# Designing an antibody Fv against a ubiquitin-like protease family domain

The target was a ubiquitin-like protease family profile domain-containing protein from Acereae.

Target sequence: MQLLIPCCVGEPDGHWILCKVNLLDRHIGIFDPTATKKNKKNPFERFRQVMPLRRLLPSIMNRCGFYLSRSEKPRGSMFTVGVSSNPKIPQQVDDCSCGVFIAKYAETAIVKKADWNWGQKEMADYRKELAFQIYINSVVFKSPMQQ

Starting Fv, numbered sequentially along each chain: VH: EVQLQESGPSLVKPSQTLSLTCSVTGDYVEYYDLSWIRKFPGNKLEYMGYIDVEGETSYHPSLKSRISITRDTSKNQYYLQLNSVTTEDTATYYCASRRNQVWGAGTTVTVSS VL: DIVLTQSPATLSVTPGDSVSLSCRASQSVGIDLHWYQQKSHESPRLLIKYANRLASGIPSRFSGSGSGTDFTLSINSVETEDFGMYFCQQIYDDHPTFGGGTKLEIK

Co-folded model of the target and the binder:
């Protein structure tokens, strides 16, 4: 059972990452399209805004009835955290594709035969595919003028 | 594809400080929480403590007064210090990731005069 | 500290036999129990996580069961590479502990 949580971190510039939460493994995987070693001293410093999830998820699961619905004793231990980074996952080469990258990360992570062999060059076509999918699944809006 | 390797002295005198280094190589993306574990002669394992991704530590109560776990993330290295060692600290020392329990090869430390 | 008691201390079998190893906790640990294998001169390797979930890359002849205080590791049709030490570990609290181990050896 997994949660995919897009998170905007890194003030003031704002930067999108994807948090993949495995509730059974009690693990948070961070997928960062700029996980290259820009900050060599502490690569996790920019993820401080998502670190509270480690402590809060056990409490949230208990309050939402996760353990009760499974007839399990509540567990309060913190989740573990890992960062999926270069070279294993696709990385952006520009400063503006992080949102599209995390959308593709999420799409890649939910399929059973995940193919991580993609990158920046595929993002232009992927943007068009996303726009198309949004358009065909959007609610039809009727103008007040009607004609 | 992530490898953990312990290094440090193989012999330490009683009352001295044992200092070990764990070097992380390869792809380490899911192994940022790191534990130290030791195996005594006779195959008894002891969980010594860990350092998490935020740099916070948790130590076994019996070791709390003499143990220190630290890290240098720019070097992908983690450190164990154990003060005031005795012959009872003779063991094979391992570093391991907390999530996948991927263990290093271990380094044997003998405490004797 | 939560004490884990493993039994038997040694189990002698021939390849092809099926075996069960026991781990008993001094208090309930729910499903927060892992099983490891350690062969001679090697590091421990995770076999079973959270009582019954097979770790990545581990053959399906290994399985785990139990909850609370009584846990079992089963090996269906033991192979020659399975001989070695087996440890259980509780991860229920902040001070994980290990069992004393069971040695699986060739008869």

Every structure and binding outcome here came from computation rather than measurement.

## Charged contacts of VH and VL

The first variant changed VH Asp33, which formed a salt bridge with target Arg54, to Glu. The mutation left predicted binding about as it was, and the parent sequence stayed. Glu kept the bridge, suggesting that either acid could reach it.

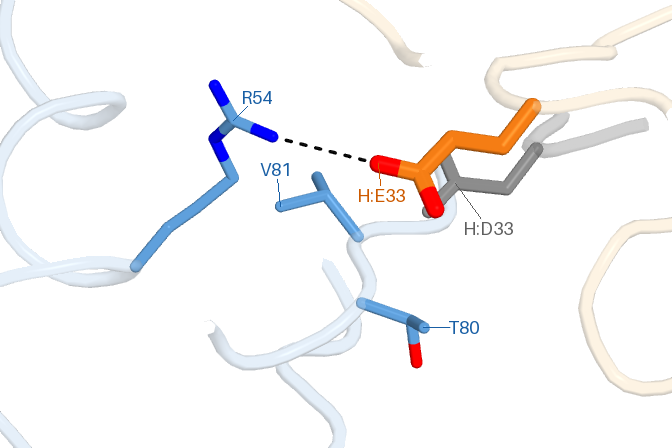
VH Asp33 to Glu near target Arg54, Thr80 and Val81, with the old side chain gray, the new one orange and target residues blue. Here and below, any dashes link polar atoms that lie close in one sampled model; the text goes by what most predictions agree on, which may be fewer bonds.

VH Asp27 to Ile replaced a residue that lay against target Lys88 and paired with its charge. This disfavored predicted binding and was dropped. The complex could not be modelled reliably, so the loss of that pairing was only a tentative explanation.

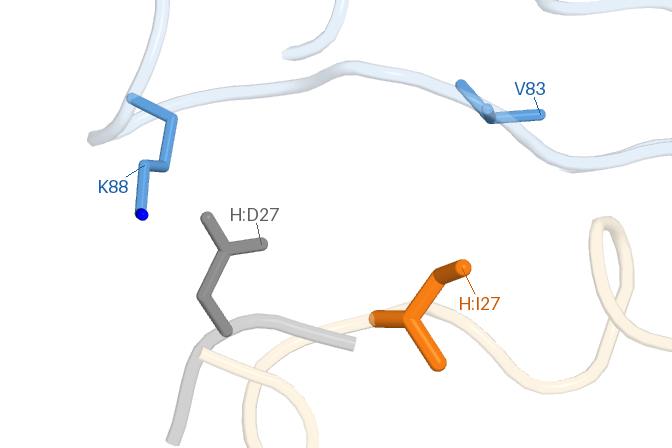
VH Asp27 to Ile, overlaid on the earlier pose, with target Val83 and Lys88.

VL Arg53 to Asn altered a residue that rested on target Leu24, hydrogen-bonded to its backbone and formed a salt bridge with target Asp25. Predicted binding was lower, and Arg stayed. The pose was again uncertain, though a short, neutral Asn could not have supplied the salt bridge.

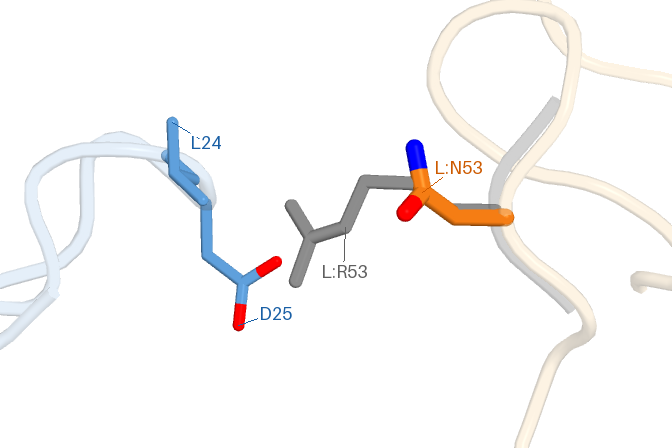
VL Arg53 to Asn, overlaid on the earlier pose, with target Leu24 and Asp25.

## The VH loops, the target helix and the adjoining strand

VH Glu54, which touched target Met51 and formed salt bridges with target Arg54 and Arg55, was changed to Ile. The result was a large predicted gain, and this became the parent sequence. The pose shifted, with Ile lying against target Phe44, Phe47, Arg48 and Met51 and making a backbone hydrogen bond to target Asn42. VH Tyr31 gained a backbone hydrogen bond with target Val83, while VL Asp32 lost hold of target Arg75. Covering the hydrophobic patch was probably worth more than the salt bridges given up.

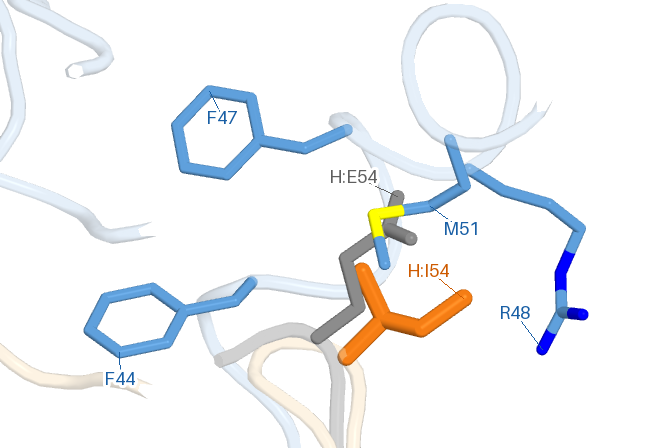
VH Glu54 to Ile, with the old binder overlaid on the new pose, beside target Phe44, Phe47, Arg48 and Met51.

The next variant combined VH Glu30 to Asp, VH Tyr32 to His and VH Asp33 to Glu. VH Glu30 had hydrogen-bonded to target His27 and touched target Val83 and Ser84, while the other two only grazed the target around Val81. With these mutations the complex was predicted to form more readily, and all three were carried forward.

VH Asp30 made little contact, but VH His32 met target Phe44, Gly82 and Val83, hydrogen-bonding to the Val83 backbone. VH Glu33 reached target Thr80 and Val81 and bonded to the Val81 backbone. A closer fit along this strand may have helped, although no single mutation could be credited, and Glu33 alone had been neutral in the earlier pose.

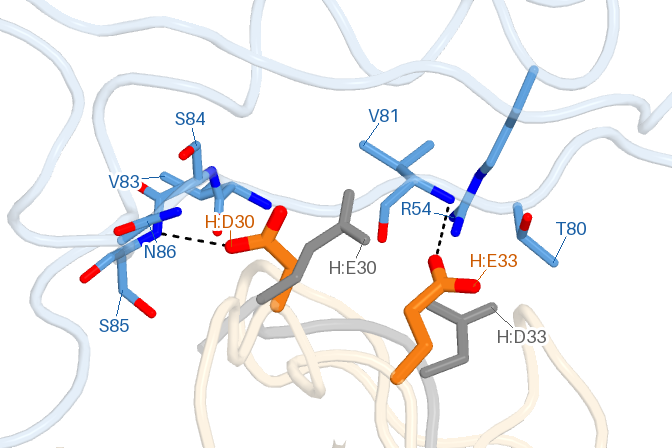
VH Glu30 to Asp and VH Asp33 to Glu, with target Arg54, Thr80, Val81 and Val83 to Asn86.

VH Leu34 to Trp, VH Val53 to Ile and VL Ile91 to Leu came together. VH Leu34 had no consistent target contact, VH Val53 sat on target Met51, Val81 and Val83, and VL Ile91 brushed target Ser77. Predicted affinity increased, making this the parent sequence. VH Ile53 touched target Phe47, Met51 and Val81, VL Leu91 made a backbone hydrogen bond to target Ser77, and VH Trp34 still had no steady contact. The larger Ile plausibly filled the hydrophobic patch better, but its contribution was not isolated.

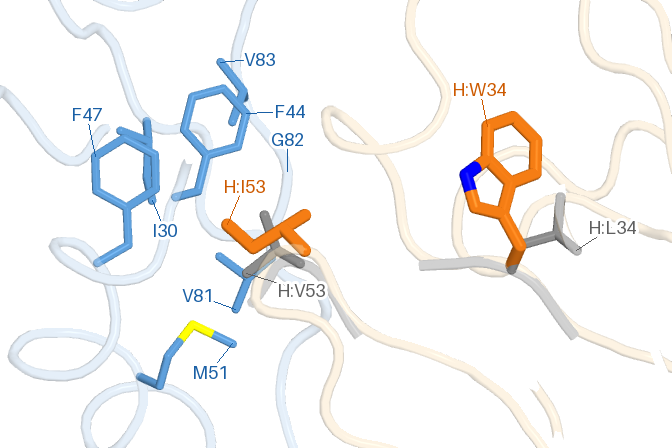
VH Val53 to Ile and VH Leu34 to Trp, with target residues including Phe47, Met51, Val81 and Val83.

## Across the VH loops

VH Arg99 to Thr shortened a side chain that leaned on target His27. Modelled binding was essentially unchanged, so Arg stayed. Thr touched target Thr80 instead, perhaps trading one modest contact for another.

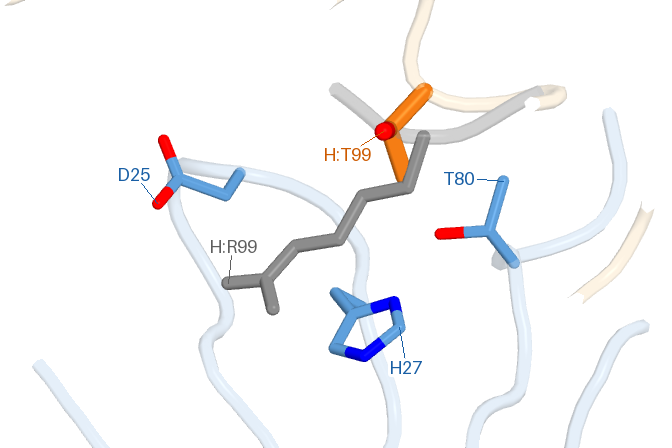
VH Arg99 to Thr, with target Asp25, His27 and Thr80.

Another variant made three reversions: VH Asp30 to Glu, VH Glu33 to Asp and VH Ile54 to Glu. In the parent sequence, VH Asp30 paired with target Lys38 and touched target Phe44, VH Glu33 held the strand at target Val81, and VH Ile54 covered the hydrophobic patch. The combination disfavored predicted binding and was discarded.

The pose moved, leaving VH Glu30 on target Pro43 and VH Asp33 scarcely reaching the strand. VH Glu54 kept target Phe44 and paired with target Arg54, while VH Asp52 lost its own bridge to that arginine. Poorer hydrophobic coverage fitted the earlier result at VH position 54, though the other reversions may have contributed.

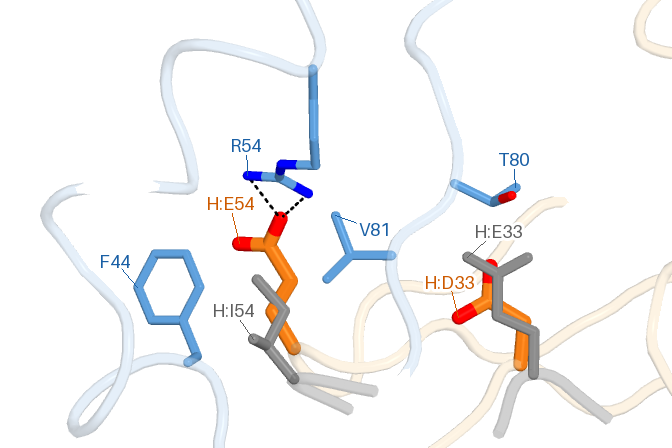
VH Ile54 to Glu and VH Glu33 to Asp, with the old binder overlaid on the new pose, near target Phe44, Arg54, Thr80 and Val81.

For VH Glu56 to Val, which replaced a residue in contact and salt-bridged with target Arg48, predicted binding was steady. The parent sequence was retained. Val hardly reached the arginine, suggesting that this bridge added little, as is common for solvent-exposed charge pairs.

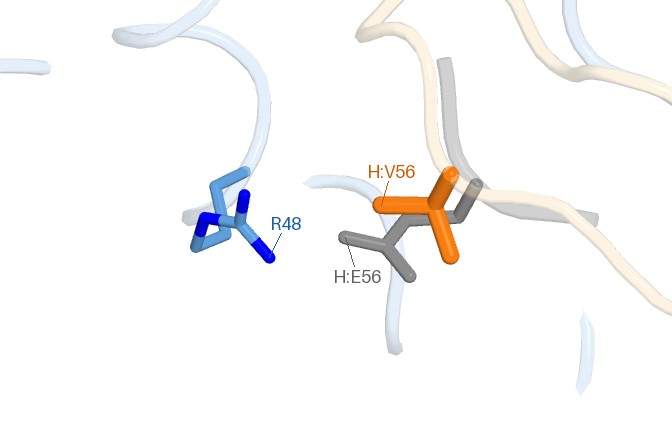
VH Glu56 to Val beside target Arg48.

## Aromatic and acidic side chains at the interface

VL Tyr50 to Phe removed the hydroxyl from a residue that lay on target Asp25 and Arg26 and hydrogen-bonded to the Asp25 backbone. The prediction was roughly level with the parent sequence, which stayed. Phe lost the hydrogen bond but kept both packing contacts, so the hydroxyl appeared dispensable.

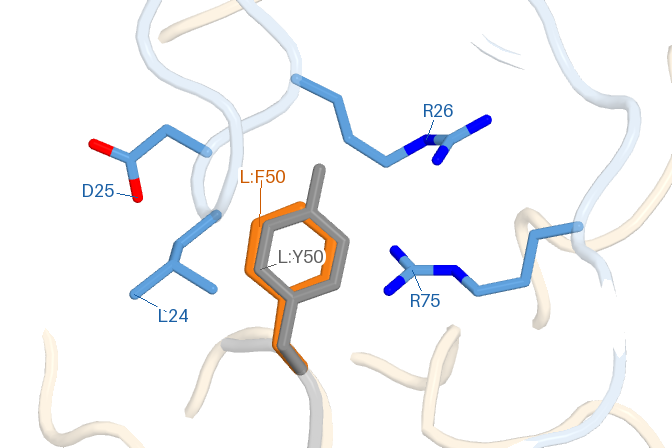
VL Tyr50 to Phe, with target Leu24, Asp25, Arg26 and Arg75.

VH Glu33 to Arg reversed the charge of the residue that touched target Thr80 and bonded to the target Val81 backbone. The complex was predicted to form far less readily, and Glu stayed. Arg made only glancing contact with target Thr80, the pose shifted, and VH Asp30 and VH Tyr31 came off target Phe44. A long, positive side chain probably suited neither the strand backbone nor nearby target Arg54.

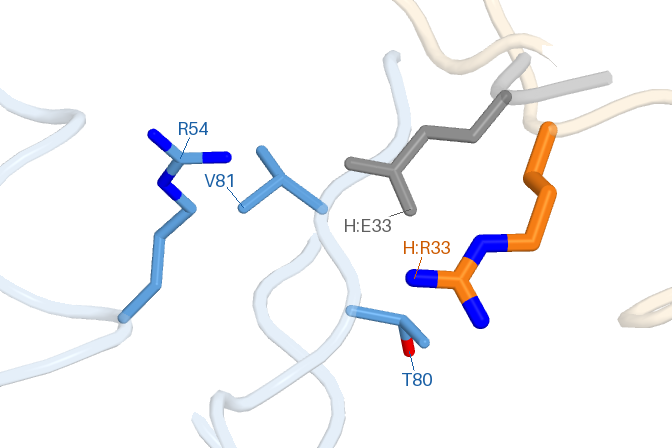
VH Glu33 to Arg, with target Arg54, Thr80 and Val81.

VH Glu56 to Asp shortened the acid paired with target Arg48. Expected affinity held, and the mutation was not adopted. The salt bridge survived, but since Val had done about as well without it, the position seemed simply tolerant.

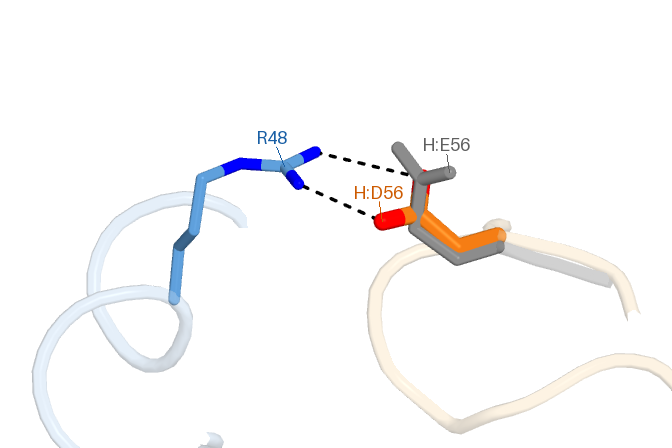
VH Glu56 to Asp beside target Arg48.

## Around target Arg75, Met78 and Thr80

VH Tyr50 to Arg, VH Arg98 to Tyr and VL Asp94 to Pro were combined. The original residues had, respectively, grazed target Met78, rested on target Thr80 and formed a salt bridge with target Arg55. The set weakened predicted binding and was dropped. Both VH replacements kept similar contacts, but VL Pro94 had no steady partner, and VH Glu33 lost its packing on target Val81. The missing salt bridge was one possible cause, though it was never tested alone.

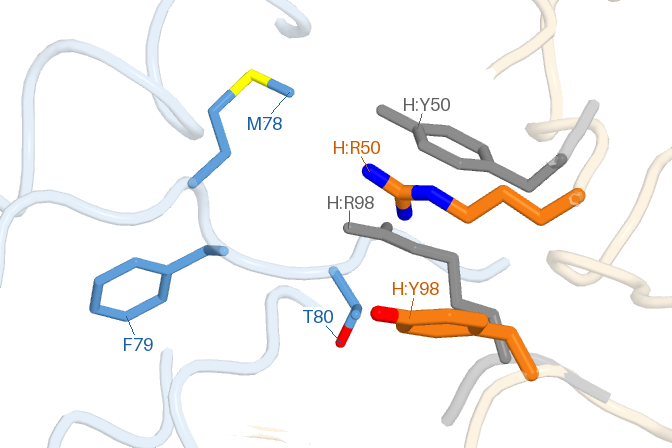
VH Arg98 to Tyr and VH Tyr50 to Arg, with target Met78, Phe79 and Thr80.

VH Asp52 to Tyr was combined with VL Ser28 to Gln and VL Asp32 to Glu. VH Asp52 had touched target Met51 and paired with target Arg54, VL Ser28 had skimmed target Lys73, and VL Asp32 had paired with target Arg75. Together they strongly disfavored predicted binding, and the parent sequence stayed.

The VL replacements preserved their contacts, whereas VH Tyr52 lost the salt bridge and lay on target Met78. VH Ile53 and VH Ile54 both lost target Phe47. This made the bulky Tyr the likeliest cause, without proving it.

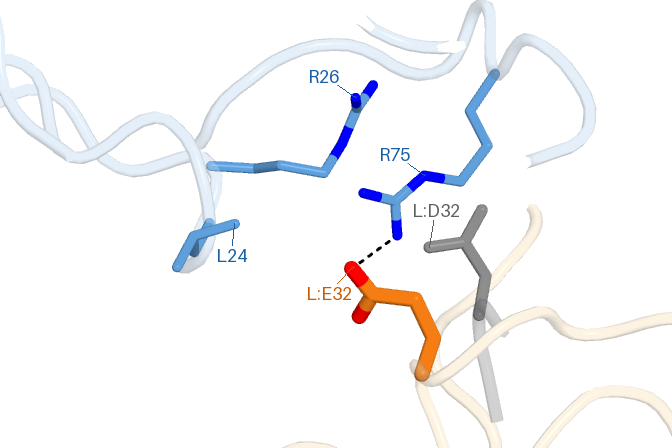
VL Asp32 to Glu, with target Leu24, Arg26 and Arg75.

## What the predictions favored

The best design carried VH Asp30, His32, Glu33, Trp34, Ile53 and Ile54, plus VL Leu91. It had a confidently modelled interface and was predicted to bind far better than the start.

Best sequence: VH: EVQLQESGPSLVKPSQTLSLTCSVTGDYVDYHEWSWIRKFPGNKLEYMGYIDIIGETSYHPSLKSRISITRDTSKNQYYLQLNSVTTEDTATYYCASRRNQVWGAGTTVTVSS VL: DIVLTQSPATLSVTPGDSVSLSCRASQSVGIDLHWYQQKSHESPRLLIKYANRLASGIPSRFSGSGSGTDFTLSINSVETEDFGMYFCQQLYDDHPTFGGGTKLEIK

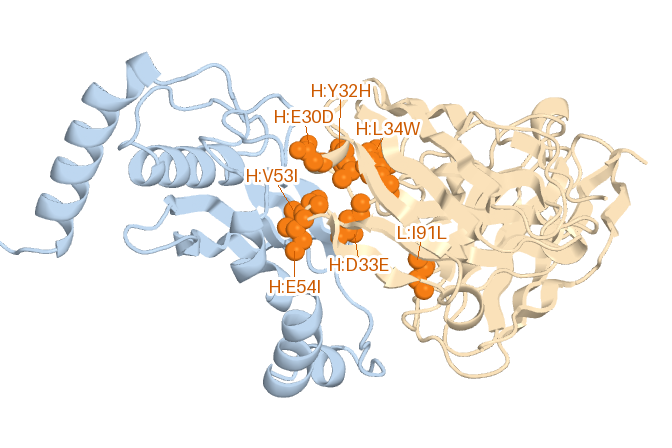
The final complex, with the target pale blue, the binder pale orange and side chains differing from the start as orange spheres.

Above all, the predictions favored hydrophobic coverage of target Phe44, Phe47 and Met51, supplied by Ile at VH 54 with another Ile beside it at VH 53. Along target Thr80 to Val83, they favored hydrogen bonds to the backbone from VH Tyr31 and VH Glu33.

The favored designs also matched charges, with VH Asp52 against target Arg54, VL Asp94 against target Arg55 and VL Arg53 against target Asp25, although the two acids were only changed alongside other mutations. VH 56, VH 99 and VL 50 tolerated the replacements tried.

The predictions argued against Glu at VH 54, Arg at VH 33, Ile at VH 27, Asn at VL 53 and, more tentatively, a bulky aromatic at VH 52.